Engineer: The target is the ferredoxin subunit of a non-heme iron oxygenase from Anaerolineae, possibly just one domain of it.

Target sequence: MAKQFVTFCNVDEIAPGQREVFDLDRLSVLVLNVEGQFFAVENMCSHEEYELAEGEVMGCCTLECPKHGATFDMRSGEALTAPAYQPIQVFRTRVVDGELQVELDI

The starting design is an 89-residue minibinder: QRNDEPELVETREADGFTFRIYVAPDRVVAIVYRANRRGRRRLAAIIIFYRNSYEPEYLYMSEDVERFLRRRDGRELMRHARDRARRLQ

Backbone model:
């Protein structure tokens, strides 16, 4: 319907280098803090039904699926390497008054 | 372009939960938070009441919110939000 920023938690609950999964009813959202920058992505690899939560971050913005090593750009959701070639969903994030907000279509 | 964005119209507190009620043209969105320490809040539920549907959609629901909603105060909040949704134009 319309996109709305929703507070998930305070920013200090996800320290730099840390991440957290928010399991919504029909959507699992992985939130990552990479050196002070937050990313929010669908917690499911597009290549195989496997969670991305344990995936390695490479460089500023690349997330690797732990199962078969497919990589995704956390900014755009684009699949960057085989075996994935379908994107994952990404969500805008912002920080307002110390709160981490994620844009959801609700 | 953002005229259909839900607008916050009401905030209610009950049993350690904060209910923020937003209104959009075709639905009411209740976003529920639990204060985890001294007013710091964490997402506990997202509930959508559509104008043309009796049953809400639960996008997120923690178990403790679910239990609260079965009690009198929770049922009243749910009925209130549903009534608001039924009055949308």
């Amino acid at each position: 319907m319309a996109k709305q920023f929703v507070t998930f938690c305070n920013v200090d609950e996800i320290a730099p280098g840390q991440r957290e999964v928010f399991d919504l009813d029909r959507l699992s959202v992985l939130v990552l803090n990479v050196e002070g920058q937050f990313f929010a992505v669908e917690n499911m690899c597009s290549h195989e039904e496997y969670e991305l939560a344990e995936g390695e971050v490479m460089g500023c913005c690349t997330l690797e699926c732990p199962k078969h090593g497919a990589t995704f750009d956390m900014r755009s959701g684009e699949a960057l390497t085989a075996p994935a070639y379908q994107p994952i969903q990404v969500f805008r994030t912002r920080v307002v008054d110390g709160e981490l907000q994620v844009e959801l279509d609700i | 372009q953002r005229n259909d964005e839900p607008e916050l119209v009401e905030t209610r507190e009950a049993d350690g939960f904060t209910f923020r009620i937003y209104v959009a043209p075709d639905r009411v969105v209740a976003i529920v938070y639990r204060a985890n320490r001294r007013g710091r809040r964490r997402l506990a539920a997202i509930i959508i009441f559509y104008r043309n549907s009796y049953e809400p959609e639960y996008l997120y629901m923690s178990e403790d919110v679910e239990r609260f909603l079965r009690r009198r105060d929770g049922r009243e909040l749910m009925r209130h939000a549903r009534d608001r949704a039924r009055r949308l134009q």

Where does it sit?

Analyst: Against target strands bearing hydrophobic Val6, Phe8 and Leu24, near both chain ends and the acidic Asp12, Glu13, Glu20, Asp25 and Glu99. Every structure here, and every gain, loss or tie, is a computational estimate rather than a measurement.

Engineer: The first mutant combines R40F, L43A, E57A and Y60Q. Binder Arg40 pairs with target Asp12, and Glu57 with target Arg26. Binder Leu43 rests on target Val6 and Phe8, and Tyr60 on target Asp23 and Leu24. Would the complex be more or less stable?

Analyst: Far less stable, by prediction, with no reliable placement of the binder. Salt bridges and hydrophobic bulk go together, so no single substitution can be blamed.

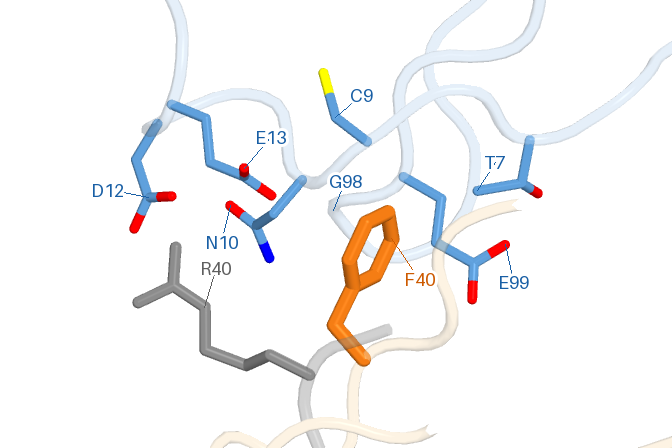
R40F near target Asn10 and Asp12, with the old side chain gray, the new one orange and target residues blue. Throughout, dashed lines are the polar contacts of just the one model drawn; the description keeps to bonds found in a majority of the models.

Engineer: Next come I31G, R40D, L43H and Y60I, at those same positions except for binder Ile31, which touches target Val6. Does complementarity improve?

Analyst: No, predicted binding worsens greatly, and no dependable pose emerges. Plausibly, glycine and histidine cover the hydrophobic patch poorly while aspartate repels target Asp12, but the effects can't be separated.

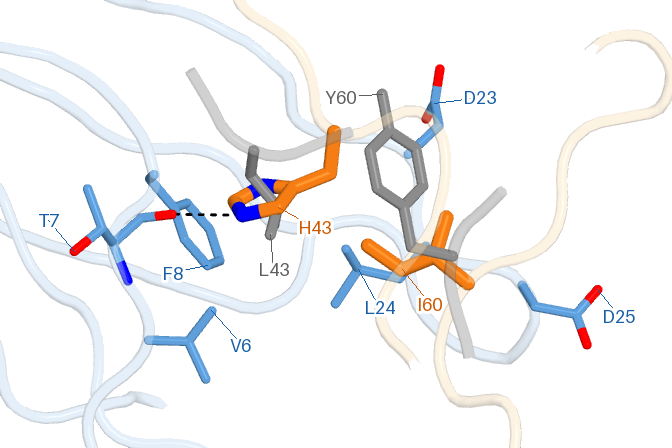
L43H and Y60I with target Val6, Phe8, Asp23 and Leu24.

Engineer: Binder Arg42 forms salt bridges with target Glu13 and Glu20. Which direction does affinity move with R42E?

Analyst: Sharply downward in the prediction, which no longer settles on a pose. Putting a negative charge between those glutamates probably turns attraction into repulsion.

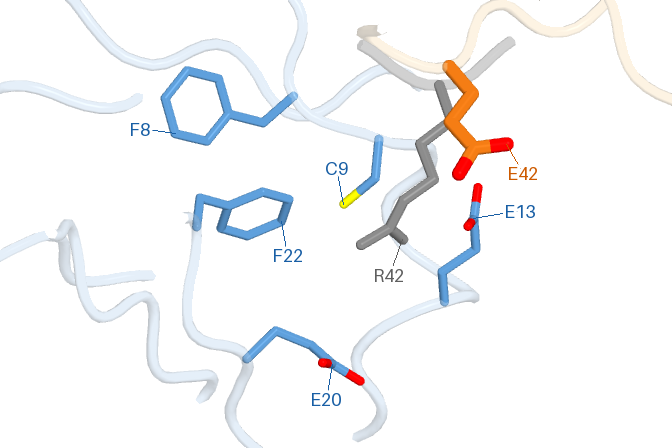
R42E with target Glu13 and Glu20.

Engineer: Binder Asp26 lies in a loop, without lasting target contact. Would D26I make the complex more or less stable?

Analyst: About equally stable, as modelled. Isoleucine finds no steady partner either, which likely explains the indifference. It isn't kept.

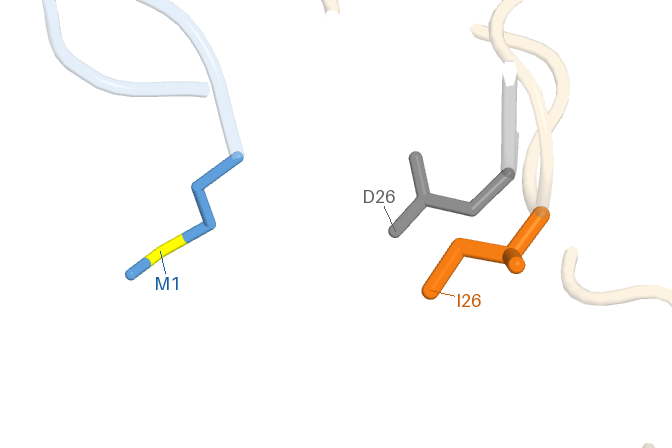
D26I with target Met1.

Engineer: Binder Arg41 lies against target Glu99 and forms a salt bridge with it. Does R41E improve the fit?

Analyst: No, computed binding worsens. The new glutamate sits near Glu99, where like charges presumably repel, and binder Leu59 loses touch with target Ile106.

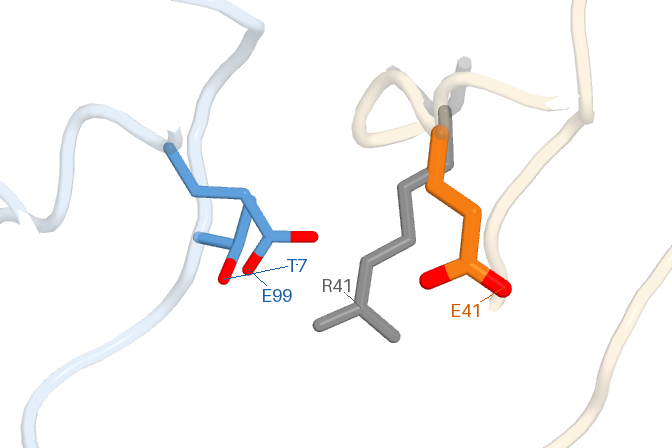
R41E with target Thr7 and Glu99.

Engineer: Take P6A, R27E, R41K and E57D together. Binder Pro6 grazes target Ala2 and Gln4, while Arg27 touches target Met1 and hydrogen-bonds to the target's Ile106 backbone. Binder Arg41 and Glu57 have their salt bridges. Where does affinity go?

Analyst: Far downward, by prediction, with no trustworthy pose. R27E may be unwelcome beside the target's negatively charged C-terminus, but nothing isolates it.

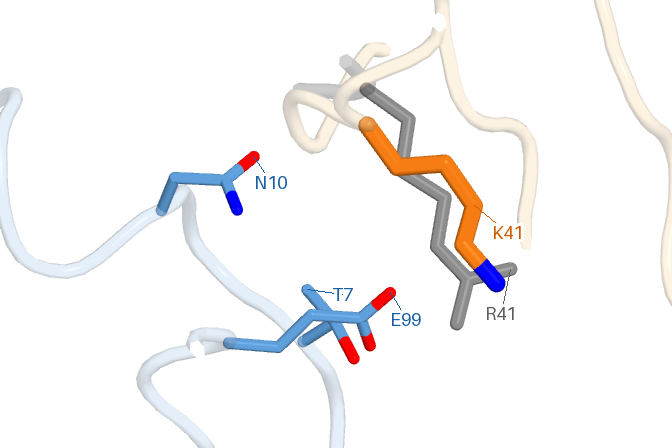
R41K with target Thr7, Asn10 and Glu99.

Engineer: Now D4P, L43M, I46F and L59M. Binder Asp4 brushes target Met1 and Ala2, and Ile46 brushes target Val6, Leu104 and Ile106. Binder Leu43 and Leu59 make hydrophobic contacts and backbone hydrogen bonds, the latter to target Phe8 and Asp25 respectively. More stable or less?

Analyst: Less stable in the model, and the pose is uncertain. The replacements at 43, 46 and 59 stay hydrophobic, so shape may matter, though Pro4 could also contribute.

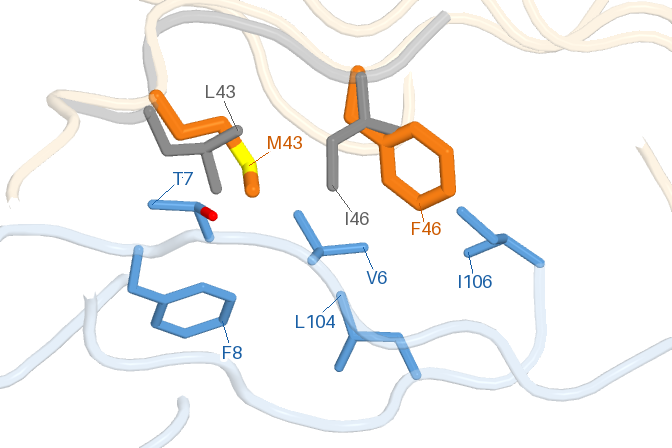
L43M and I46F laid onto the earlier design's pose, with target Val6, Phe8, Leu104 and Ile106.

Engineer: Does D4S alone improve complementarity, given binder Asp4's faint contact with target Met1 and Ala2?

Analyst: No, predicted binding is essentially unchanged. Serine only skims target Ala2, apparently trading one marginal contact for another. The starting design remains the best so far.

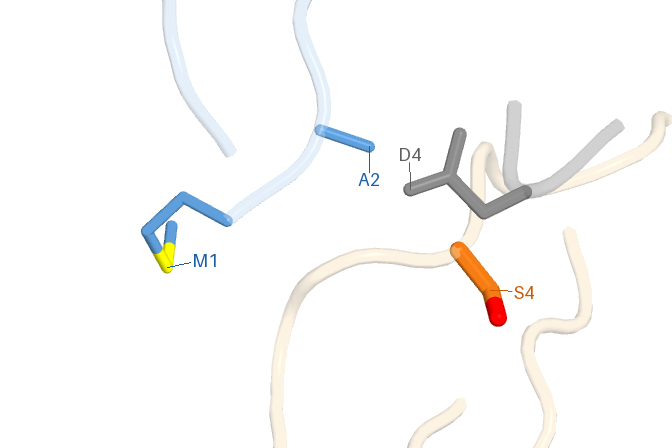
D4S with target Met1 and Ala2.

Engineer: Binder Pro6, in the same loop, only just reaches target Ala2 and Gln4. Which way does affinity move with P6L?

Analyst: Upward, by prediction. Leucine settles against target Ala2, Gln4 and Ile106, although binder Tyr22 loses contact with Gln4. The longer hydrophobic side chain probably fills space between the target's chain ends. This becomes the best design so far.

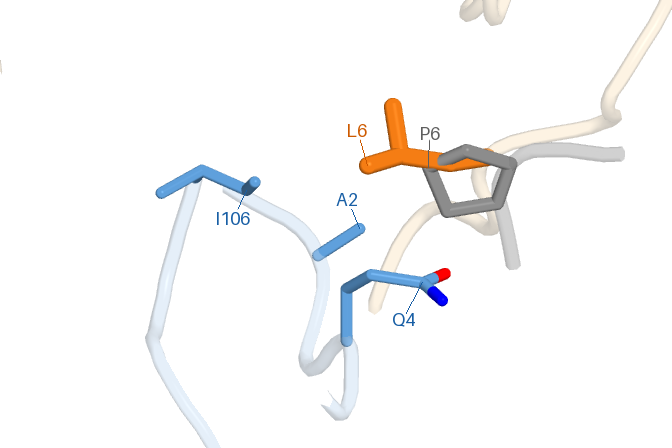
P6L with target Ala2, Gln4 and Ile106.

Engineer: In that design, binder Leu59 touches target Ile106 and shares a backbone hydrogen bond with target Asp25. Would L59F leave the complex more or less stable?

Analyst: More stable, as computed. Phenylalanine lies against target Arg26 and Ile106, and the backbone bond to Asp25 now comes from binder Met61. The ring's broader surface may outweigh lost contacts between binder Arg41 and target Glu99, and binder Tyr60 and target Asp23. L59F joins P6L in the best design so far.

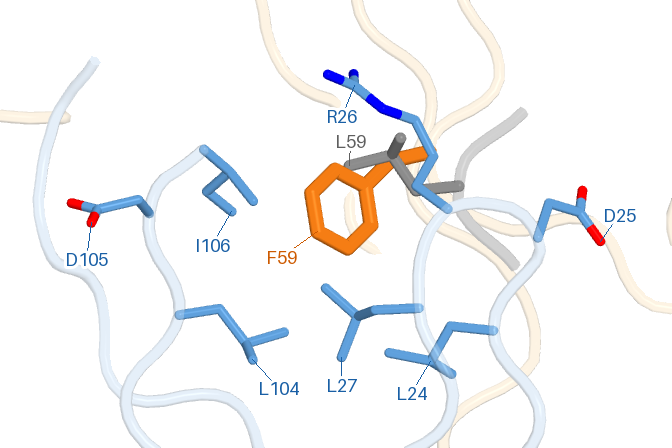
L59F with target Asp25, Arg26 and Ile106.

Engineer: Consider D4L, L43M, I46M and Y60M. Binder Asp4 now hydrogen-bonds to the target's Met1 backbone. Binder Leu43 covers target Val6 and Phe8, Ile46 meets target Ile106, and Tyr60 meets target Leu24. Does the fit improve?

Analyst: No, modelled binding is much worse. The methionines retain contact with target Phe8, Ile106 and Leu24, and binder Leu4 gains a backbone bond to target Gln4. However, target Val6 loses both binder residues 31 and 43, and binder Leu6 leaves target Ile106. Looser hydrophobic packing is a likely cause, with no one substitution singled out.

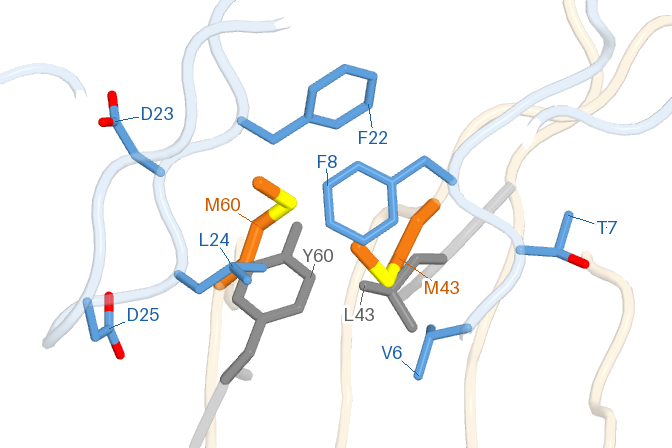
L43M and Y60M with target Val6, Phe8 and Leu24.

Engineer: What does Y60R do to affinity, replacing the binder tyrosine that leans on target Leu24?

Analyst: It sends predicted affinity steeply downward. Arginine merely grazes target Asp23, Leu24 and Asp25, forming no salt bridge. Binder Phe59 shifts from target Ile106 to Leu24, and binder Met61 loses its backbone bond. Despite the nearby acids, this spot seems to favor a ring over a positive charge.

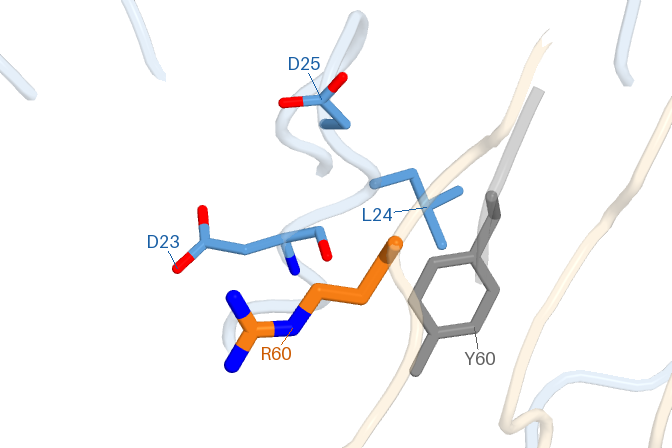
Y60R with target Asp23, Leu24 and Asp25.

Engineer: Binder Phe59 rests against target Arg26 and Ile106. Would the complex be more or less stable with F59P?

Analyst: Much less stable, by prediction. Proline makes a backbone hydrogen bond with target Asp25, but binder Met61's bond disappears, as does the ring's packing. Proline probably lacks the reach of leucine or phenylalanine, and it suits strands poorly.

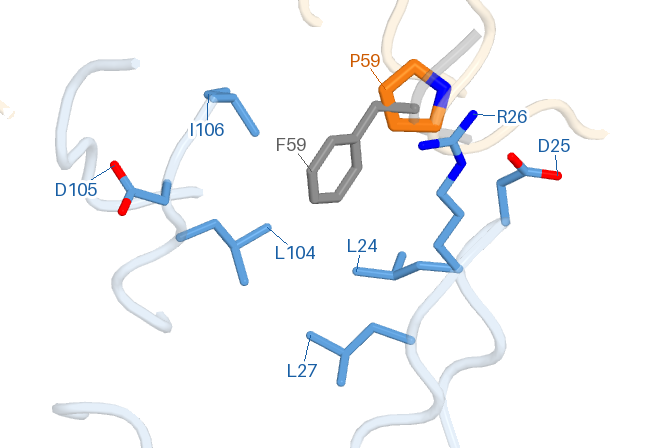
F59P with target Asp25, Arg26 and Ile106.

Engineer: Next are E5V, A35V, E57R and F59L. Binder Glu5 skims target Ala2, Ala35 has no regular contact, Glu57 pairs with target Arg26, and Phe59 touches target Arg26 and Ile106. Does complementarity improve?

Analyst: Yes, predicted binding improves. Binder Arg57 forms a salt bridge with target Asp25. The restored Leu59 contacts target Leu24 and Ile106 and takes back the Asp25 backbone bond from Met61, while binder Arg41 gains a hydrogen bond to target Thr7. The valines add no notable contact. The new charge pair may help, though it isn't isolated. All four substitutions enter the best design so far.

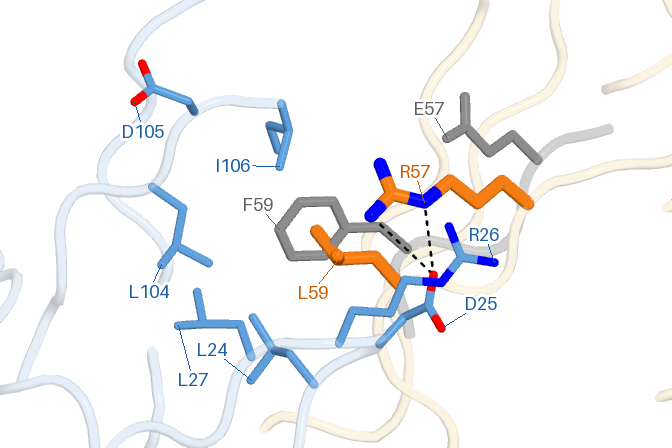
F59L and E57R with target Leu24, Asp25, Arg26 and Ile106.

Engineer: Binder Arg42 still bridges target Glu13 and Glu20. Which direction does affinity take with R42Q?

Analyst: Far downward, in the prediction. The binder adopts a different pose, with glutamine against target Asp23. Since a neutral residue fares badly too, the positive charge probably helps anchor the binder.

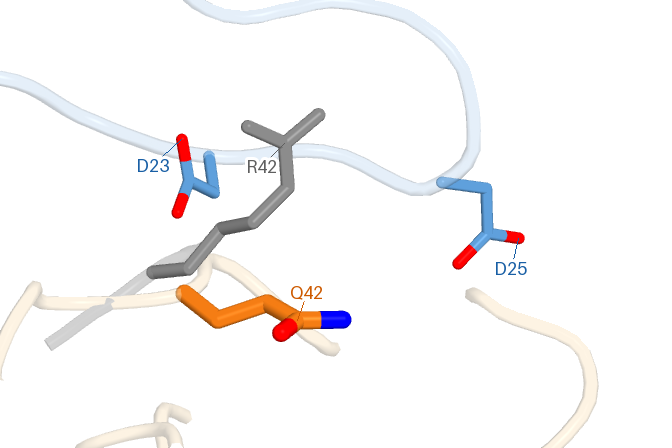
R42Q with target Asp23 and Asp25, the old binder laid onto the new pose.

Engineer: Now Y33F, R41L, R42E and Y60A. Binder Tyr33 and Arg41 hydrogen-bond to target Thr7, Arg41 pairs with target Glu99, Arg42 has its glutamate partners, and Tyr60 covers target Asp23 and Leu24. More stable or less?

Analyst: Far less stable, as modelled. Binder Phe33 touches target Thr7 without the hydrogen bond, Leu41 makes backbone bonds to target Asn10, Glu42 sits near target Glu20, and Ala60 retains only target Leu24. Binder Arg20 and Arg38 pick up salt bridges, but Arg57 loses its own. R42E was damaging alone, so it likely contributes.

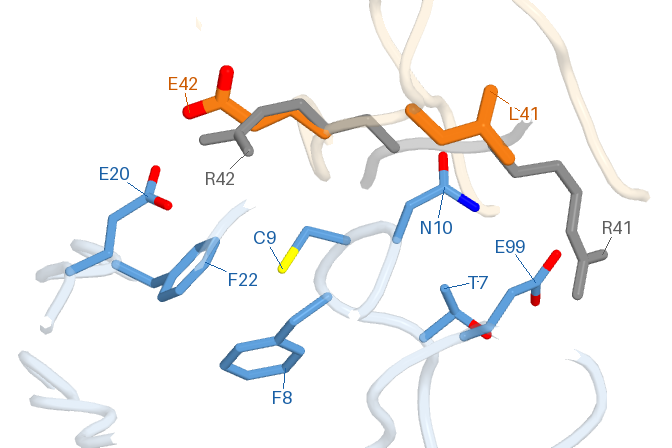
R41L and R42E with target Thr7, Asn10, Glu20 and Glu99.

Engineer: Binder Leu43 covers target Val6 and Phe8, with a backbone bond to Phe8. Does L43A alone improve the fit?

Analyst: No, predicted binding worsens greatly, and the binder has no convincing placement. Alanine could still offer the backbone bond, so the missing hydrophobic bulk is the likely cause.

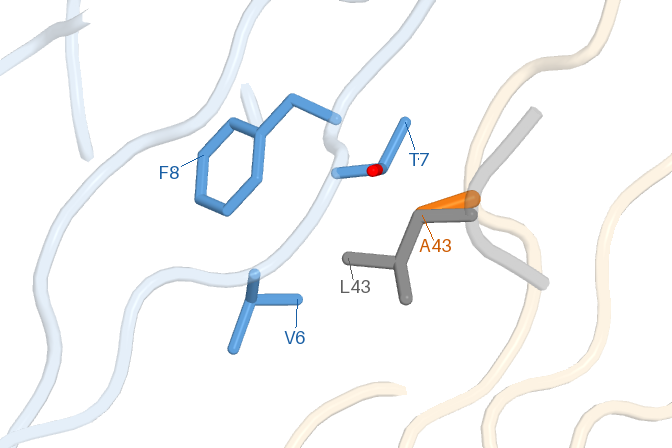
L43A with target Val6, Thr7 and Phe8.

Engineer: Which design comes out best overall?

Analyst: The one carrying E5V, P6L, A35V and E57R, with position 59 back at leucine. It is predicted to bind far better than the start, with a confidently modelled interface.

Final sequence: QRNDVLELVETREADGFTFRIYVAPDRVVAIVYRVNRRGRRRLAAIIIFYRNSYEPRYLYMSEDVERFLRRRDGRELMRHARDRARRLQ

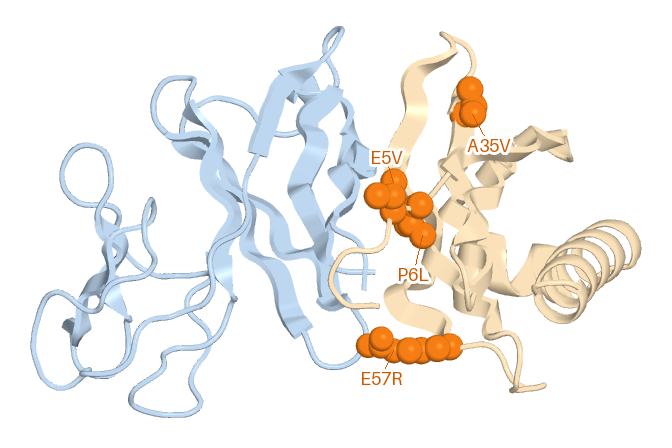
The final complex, target pale blue and binder pale orange, with side chains that differ from the start as orange spheres.

Engineer: So what does this target want from a binder?

Analyst: The predictions favor hydrophobic packing flanked by positive charges. On the binder, that means Leu43 over target Val6 and Phe8, Leu6 between the target's chain ends, leucine or phenylalanine at 59 against target Ile106, and Tyr60 on target Leu24. Backbone hydrogen bonds to target Phe8 and Asp25 accompany that packing.

They also favor binder Arg42 facing target Glu13 and Glu20, and Arg41 facing target Glu99. The best design has Arg40 at target Asp12, Arg57 at target Asp25, Ile31 on target Val6 and Tyr33 at target Thr7, though none of these is tested alone.

They disfavor glutamate at binder positions 41 and 42, glutamine at 42, alanine at 43, proline at 59 and arginine at 60. Nearby acids alone don't justify an arginine, as it needs to reach a partner without sacrificing packing.